Researcher: The target is a peptidyl-tRNA hydrolase from unclassified Dolichocephalovirinae: MTDATAFEAAEHAADPEFTLYLLMRNDLASMNPGKACAQAHHAGTQVALKDWKTWSTKHQNWFGKWQQQADGFGTVLCMGVNERVMRRVLEVASKINVPHGVIHDPTYPLLDGDSFHLIPLDTCAYVFGPKALLAAATHALDLHP

The starting design is a 63-residue minibinder: QIYRGNTDLTIEELREKHSIGNKSPSDKKQEKELNETFDKLLWLEKEFPGMSPEDVALEVAKL

The two are predicted to dock like this:
């Protein structure tokens, strides 16, 4: 191994960039931009107030580092997914052992003709961790429009 | 609290009726690429059962 190769390996030993990816359903006719914003807020709230507390110590340390990155703002990217893609991304996240979860809205509002409904629906999901590790789960995704 | 207006449709039928874009070429490409990734993960688990999940993730990300 050359000195340049060893130097490059040492550079990559520093803390990686952490990213919270939101997986926003874009296959629901009723999901207008306002609803998507509200669901993204629910995702952030669920992570920050509840889910992170259930993670391993290692993953909780990742969360602490993420909070300090980007001048304390923590990077979030919102990706557009259909339900099958969302579920598959979560399965990949499970296999690679990174934090992930589903945002379940028990009263998602939808209008069907003249009939208004509040129904249970998985509206979005998240995966969290080092961006390089998350690439296995996120490489096929596009940003939410 | 769940509320359904006047309808003969089940919750599942409402979800399906209001679903869009599930069969677009872009959706199919994303599903294919993620399925290939998942198959590679399964293959690595069988062939190299001692490999850590992080090493598996980095190896798959190269492919």
């Amino acid at each position: 191994m050359t000195d340049a190769t060893a130097f490059e390996a040492a550079e990559h030993a520093a803390d990686p960039e952490f990213t919270l990816y939101l997986l926003m359903r874009n296959d629901l006719a009723s999901m207008n931009p306002g609803k998507a914003c509200a669901q993204a807020h629910h995702a952030g709230t669920q992570v920050a107030l509840k889910d992170w507390k259930t993670w391993s110590t290692k993953h909780q340390n990742w969360f602490g580092k993420w909070q300090q990155q980007a001048d304390g703002f923590g990077t979030v990217l919102c990706m557009g997914v259909n339900e099958r893609v969302m579920r598959r991304v979560l399965e990949v996240a499970s296999k690679i052992n990174v934090p992930h979860g589903v945002i379940h809205d028990p009263t998602y509002p939808l209008l069907d003709g003249d009939s208004f409904h509040l129904i249970p629906l998985d509206t979005c999901a998240y995966v969290f961790g080092p961006k390089a590790l998350l690439a296995a789960a996120t490489h096929a995704l596009d940003l939410h429009p | 609290q769940i509320y359904r207006g006047n309808t003969d449709l089940t919750i599942e039928e409402l979800r399906e009726k209001h679903s869009i874009g599930n069969k677009s070429p872009s959706d199919k490409k994303q599903e294919k690429e993620l399925n290939e990734t998942f198959d590679k993960l399964l293959w690595l688990e069988k062939e190299f059962p001692g490999m850590s999940p992080e090493d598996v993730a980095l190896e798959v990300a190269k492919l």

How does it sit?

Modeller: All structures and binding effects here are computed predictions, not measurements. The binder's strand pairs with the target strand around Leu118. Its first helix covers target Leu110 and Asp112, its second follows the target helix from Arg84 to Ile96, and its third meets target Leu133 and Ala136.

Researcher: What is the net effect of Ala57Gly on binding?

Modeller: A predicted gain, so it is carried forward. Losing this third-helix methyl loosens contact with target Ile96, while binder Ala61 settles against target Ala135 and Ala136. The smaller residue may let the helix seat better.

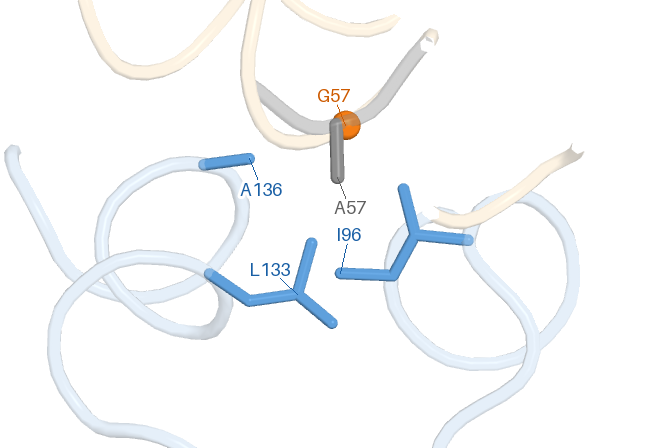
Ala57Gly by target Ile96, Leu133 and Ala136, with the old side chain gray, the new orange and target residues blue. The close-ups each come from a single predicted structure, whose polar contacts are dashed; the text goes by what most predictions agree on, which may be fewer bonds.

Researcher: Is binding lower or higher after Arg4Gly/Ile20Asn/Leu58Gly?

Modeller: Much lower, as modelled. In the binder's loop, Asn20 keeps the backbone hydrogen bond to target Asp27 but loses isoleucine's packing there and on Leu28 and Ala29. Binder Gly58 gives up target Leu133, whereas Arg4 had little contact to lose. Lost hydrophobic packing is plausible, though no substitution is isolated.

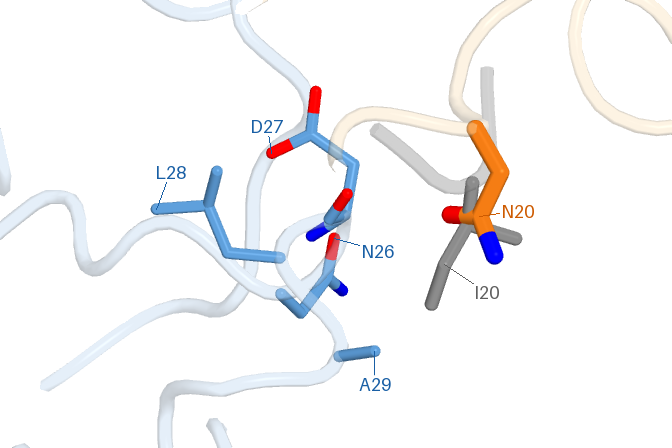
Ile20Asn by target Asp27, Leu28 and Ala29.

Researcher: Would Arg4Ala/Leu34Met/Ala61Arg improve on the best design so far?

Modeller: No, a large predicted setback. Binder Leu34 had rested against target Val85, Arg88 and Val89, and binder Ala61 against two alanines. The variant cannot be placed reliably, so there are no new contacts to explain it.

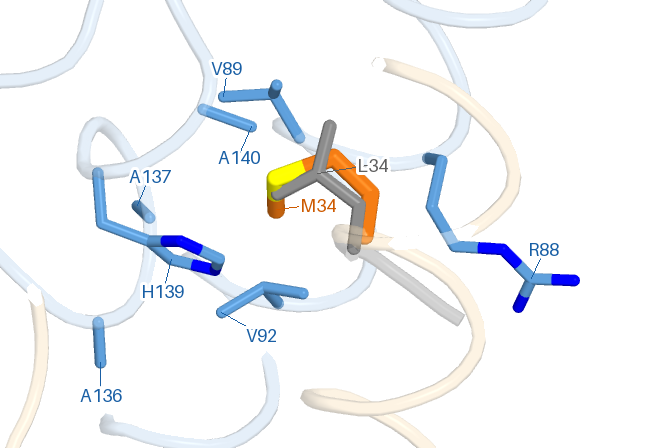
Leu34Met by target Arg88, Val89 and Val92.

Researcher: Would Asp27Ser/Phe38Tyr help or hurt?

Modeller: Neither, by the predictions. Binder Tyr38 lies against target Arg88, Glu91, Val92 and Lys95 just as phenylalanine does, suggesting either ring fits. Binder Ser27 gains a hydrogen bond to target Asn82 as binder Glu31 loses its own.

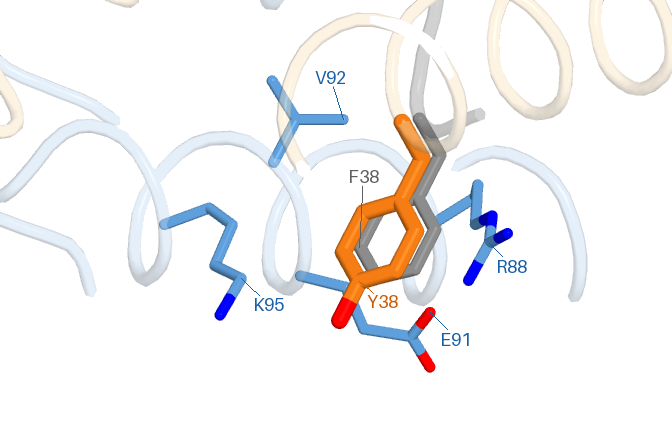
Phe38Tyr by target Arg88, Glu91, Val92 and Lys95.

Researcher: Is Gln30Asn/Glu33Gln/Glu54Asp positive, negative or null for affinity?

Modeller: Strongly negative in the prediction. Binder Asn30 keeps its hydrogen bond to target Asp142 but misses the Ala140 backbone. Binder Asp54 retains the salt bridge to target Lys58 but leaves Leu133, while binder Gln33 packs as before. The shortened side chains may lack reach.

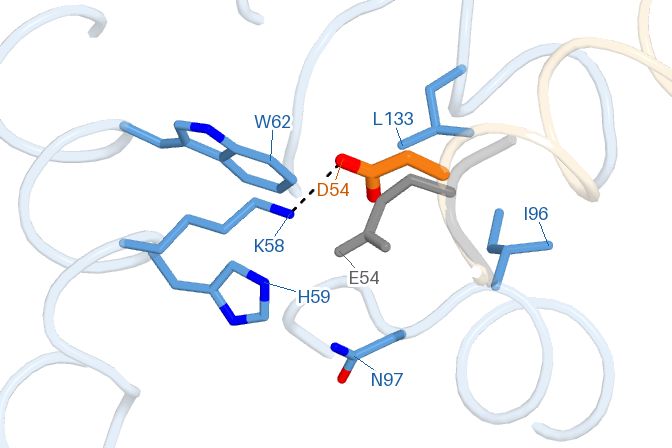
Glu54Asp by target Lys58 and Leu133.

Researcher: What is the net effect of Glu31Gln/Leu41Asp?

Modeller: A large predicted loss, with no dependable bound structure. Binder Glu31 had engaged target Asn82 and Arg84, and binder Leu41 had covered target Val92 and Ile96. A carboxylate on that hydrophobic patch could be costly.

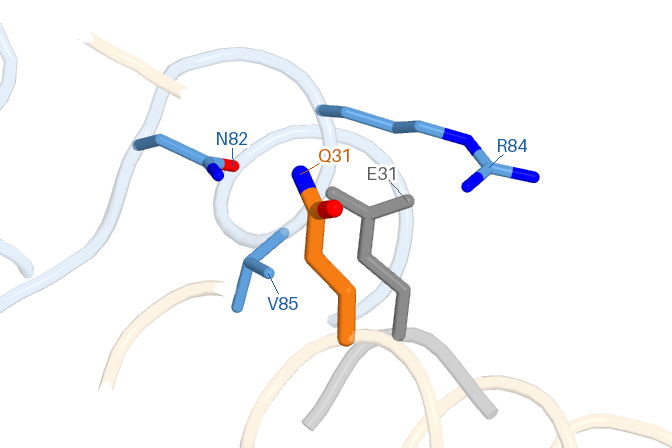
Glu31Gln by target Asn82, Arg84 and Val85.

Researcher: Is binding lower or higher after Arg15Pro/Asn35Leu?

Modeller: Essentially the same, as computed. Binder position 15 trades target Pro120 and Leu121 for Asp112, and binder Leu35 replaces a hydrogen bond to target Arg88 with packing. New contacts may offset those lost here and along the strand.

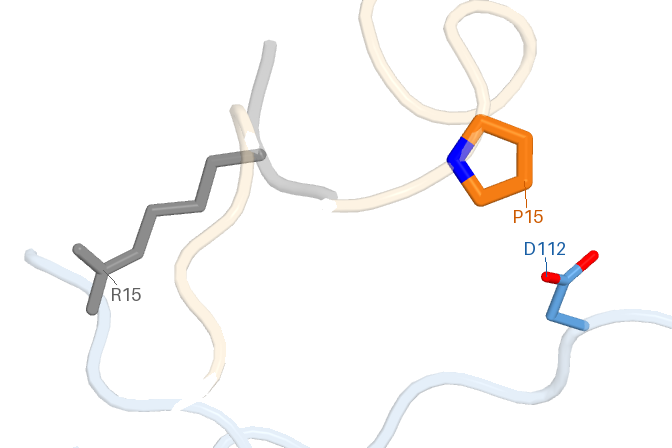
Arg15Pro by target Asp112, with the old binder laid onto the new pose.

Researcher: Would switching to Ile20Ser/Glu31Gln/Leu41Met be an improvement?

Modeller: No, a predicted lateral change. Binder Ser20 keeps only its backbone bond, so isoleucine's packing appears dispensable. Binder Gln31 merely grazes the target, while Met41 covers target Val92 and Lys95. Glutamine's tolerance here points to Asp41 in the earlier loss.

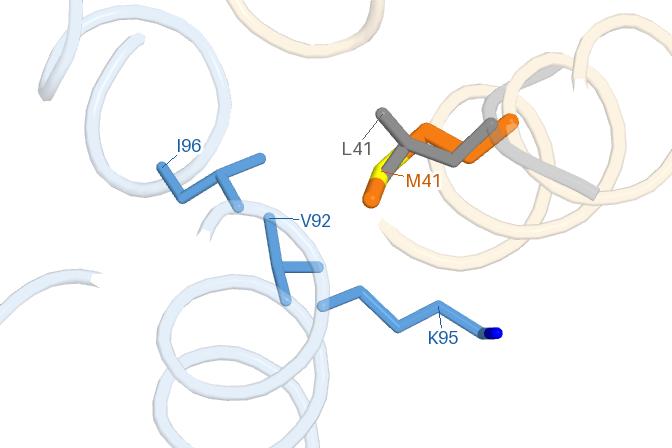
Leu41Met by target Val92, Lys95 and Ile96.

Researcher: Would Tyr3Trp/Leu34Pro/Leu42Ile help or hurt?

Modeller: It is predicted to hurt badly, and its placement is uncertain. Binder Tyr3 had packed against target Phe116 and Leu118, while binder Leu42 was peripheral. Proline may disrupt the second helix, though the substitutions cannot be separated.

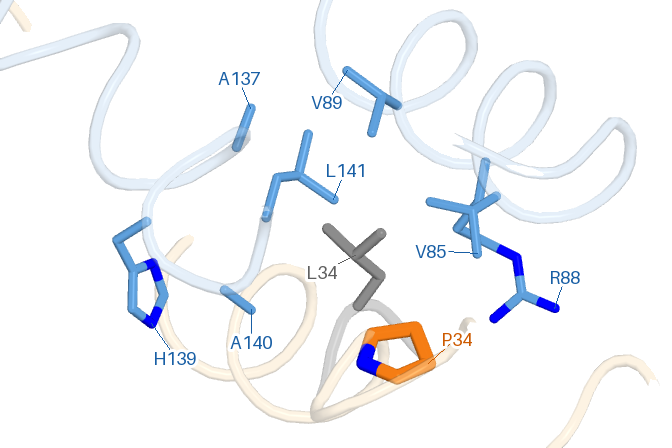
Leu34Pro by target Val85, Arg88 and Val89.

Researcher: How does Leu41Ile/Ala61Met rate for affinity?

Modeller: Positive, as predicted, and both are carried forward. Binder Met61 keeps target Ala135 and Ala136 and also reaches His139. Binder Ile41 shifts from target Val92 and Ile96 to Lys95. Methionine's longer nonpolar chain may contribute, but the gain belongs to the pair.

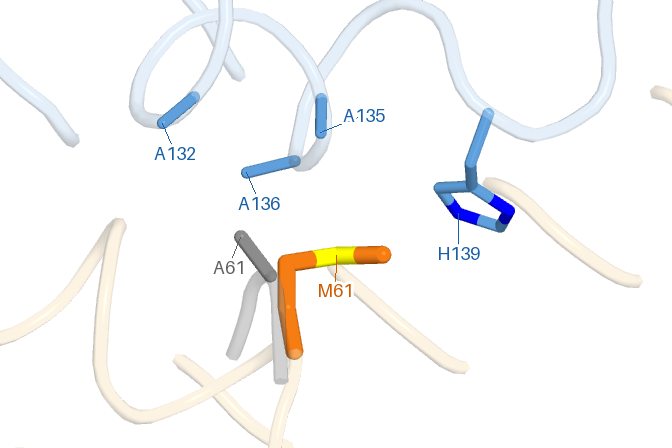
Ala61Met by target Ala135, Ala136 and His139.

Researcher: What is the net effect of Gly5Tyr/Leu34Asp?

Modeller: A large computed loss. Binder Tyr5 forfeits glycine's backbone hydrogen bonds to target Phe116 and His117, and binder Asp34 leaves target Val89 for Arg88. Bulk in the loop and charge near a hydrophobic surface could both be responsible.

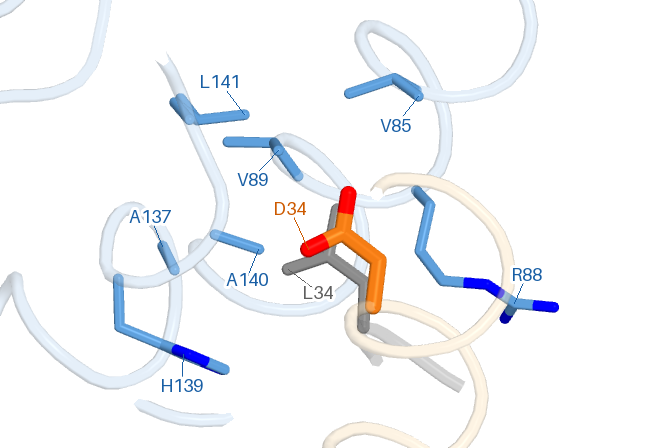
Leu34Asp by target Val85, Arg88 and Val89.

Researcher: Is binding lower or higher after Leu34Ile?

Modeller: Neither, in the prediction. Isoleucine keeps target Val89 and adds Arg88, Val92 and Ala137, while binder Leu14 loses target Ile119. Either branched hydrophobic residue seems adequate.

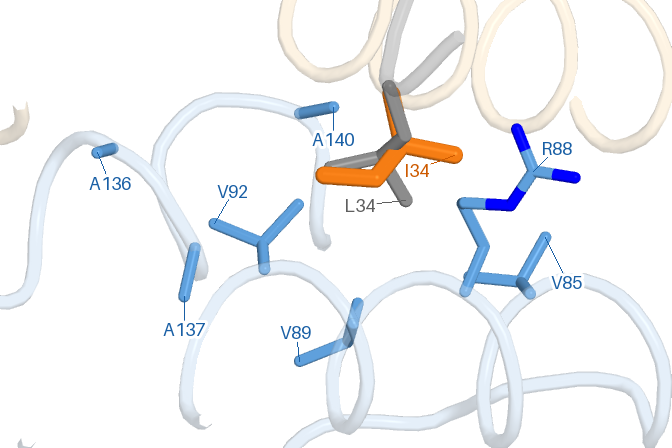
Leu34Ile by target Arg88, Val89, Val92 and Ala137.

Researcher: Would Arg15Val/His18Asn/Lys29Arg improve on the best design so far?

Modeller: Yes, a predicted improvement, and all three are kept. Where lysine had no stable contact, binder Arg29 bonds to the target's Ala140 backbone and forms a salt bridge with Asp142. Binder Val15 retains target Leu121 but loses the Pro120 bond, and binder Asn18 preserves hydrogen bonds to target Ala29 and Asp112. Arginine's ability to engage two partners may matter, though it is not isolated.

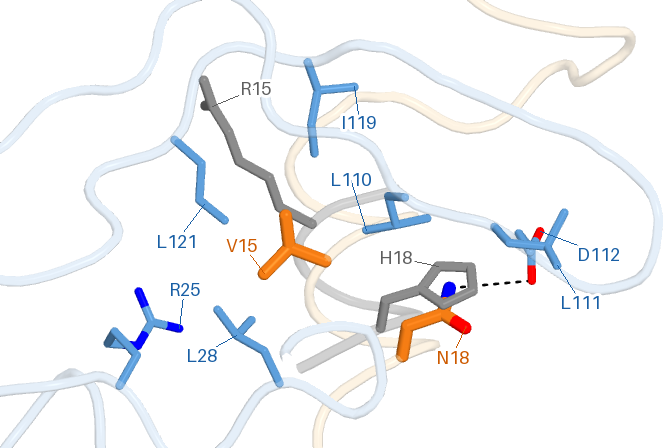
His18Asn and Arg15Val by target Leu110, Asp112 and Leu121.

Researcher: Would Glu31Arg help or hurt?

Modeller: Neither, as modelled. The salt bridge to target Arg84 gives way to neighbouring positive charges, but binder Asp27 picks up target Asn82 and Arg84, perhaps compensating.

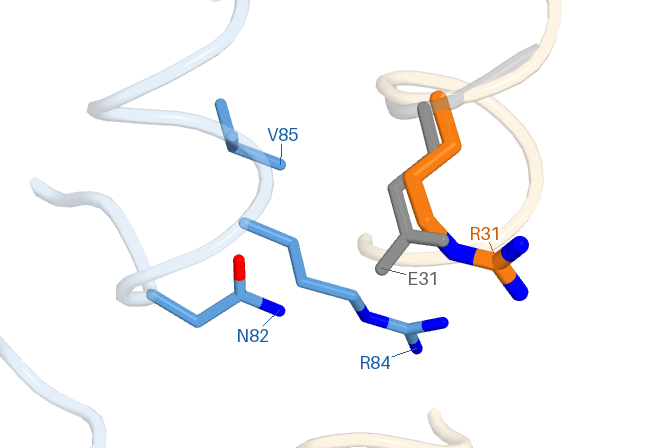
Glu31Arg by target Asn82 and Arg84.

Researcher: How does Arg4Glu/Asn22Arg/Glu45Val rate for affinity?

Modeller: Null is the expectation. Binder position 4 remains marginal, binder Arg22 approaches the like-charged target Arg84, and binder Val45 loses the salt bridge to target Lys95. Binder Asn18 exchanges target Asp112 for Ser30. These contacts do not clearly explain the tolerance.

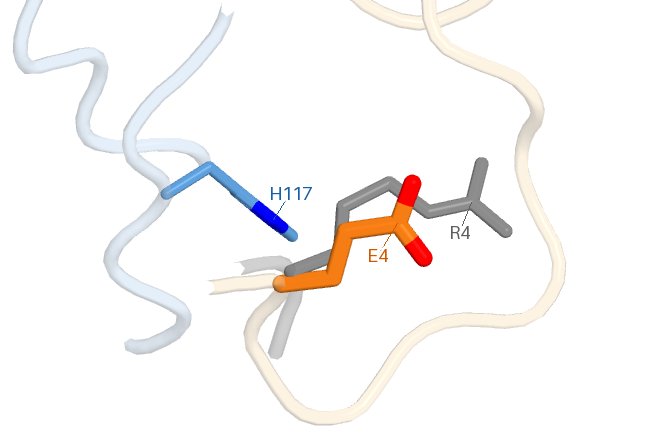
Arg4Glu by target His117.

Researcher: What is the net effect of Glu31Lys?

Modeller: No net effect is predicted. Lysine loses glutamate's bonds and puts positive charge beside target Arg84, while binder Ser26 gains a hydrogen bond to target Asp142. Again, the salt bridge seems optional.

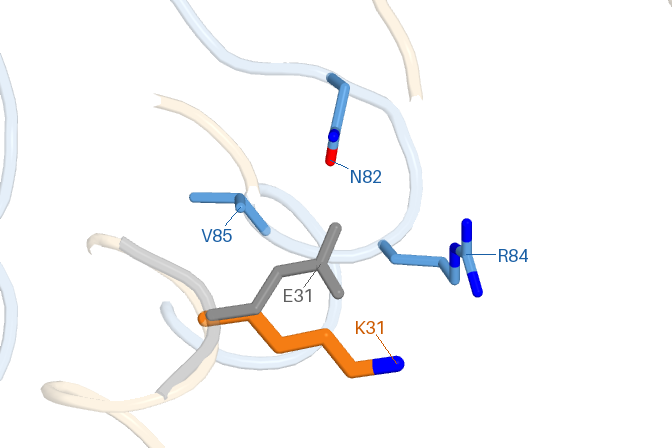
Glu31Lys by target Asn82 and Arg84.

Researcher: Which design comes out best overall?

Modeller: The one carrying Arg15Val/His18Asn/Lys29Arg/Leu41Ile/Ala57Gly/Ala61Met. Its interface is confidently modelled, and it is predicted to bind far better than the start: QIYRGNTDLTIEELVEKNSIGNKSPSDKRQEKELNETFDKILWLEKEFPGMSPEDVGLEVMKL

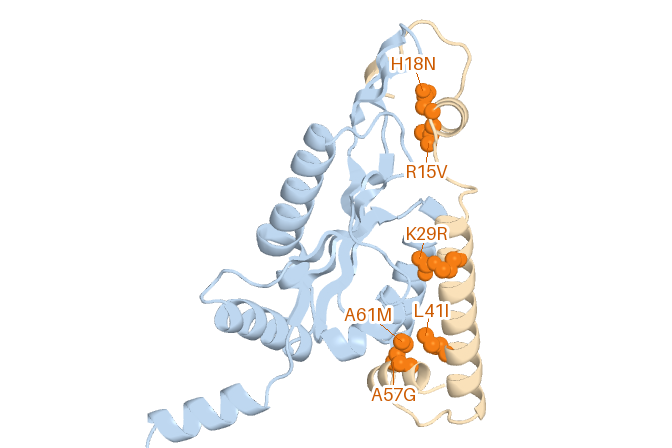
The final complex, with the target pale blue, the binder pale orange and side chains differing from the start as orange spheres.

Researcher: What does this target want from a binder?

Modeller: The predictions favor backbone pairing from binder Tyr3 and Gly5 to target Leu118 and Phe116. Against the target helix, they favor leucine or isoleucine at binder position 34, an aromatic ring at 38 and a nonpolar side chain at 41. Long polar residues suit the edges: binder Arg29 and Gln30 at target Ala140 and Asp142, and binder Glu54 at target Lys58. The third helix does best with Gly57, Leu58 and Met61, while positions 15 and 31 accept varied chemistry.

They disfavor aspartate at binder positions 34 or 41, proline within the second helix, bulk at 5, and shorter side chains at 30, 54 or 58. Each warning comes from combined substitutions, so individual blame remains an inference.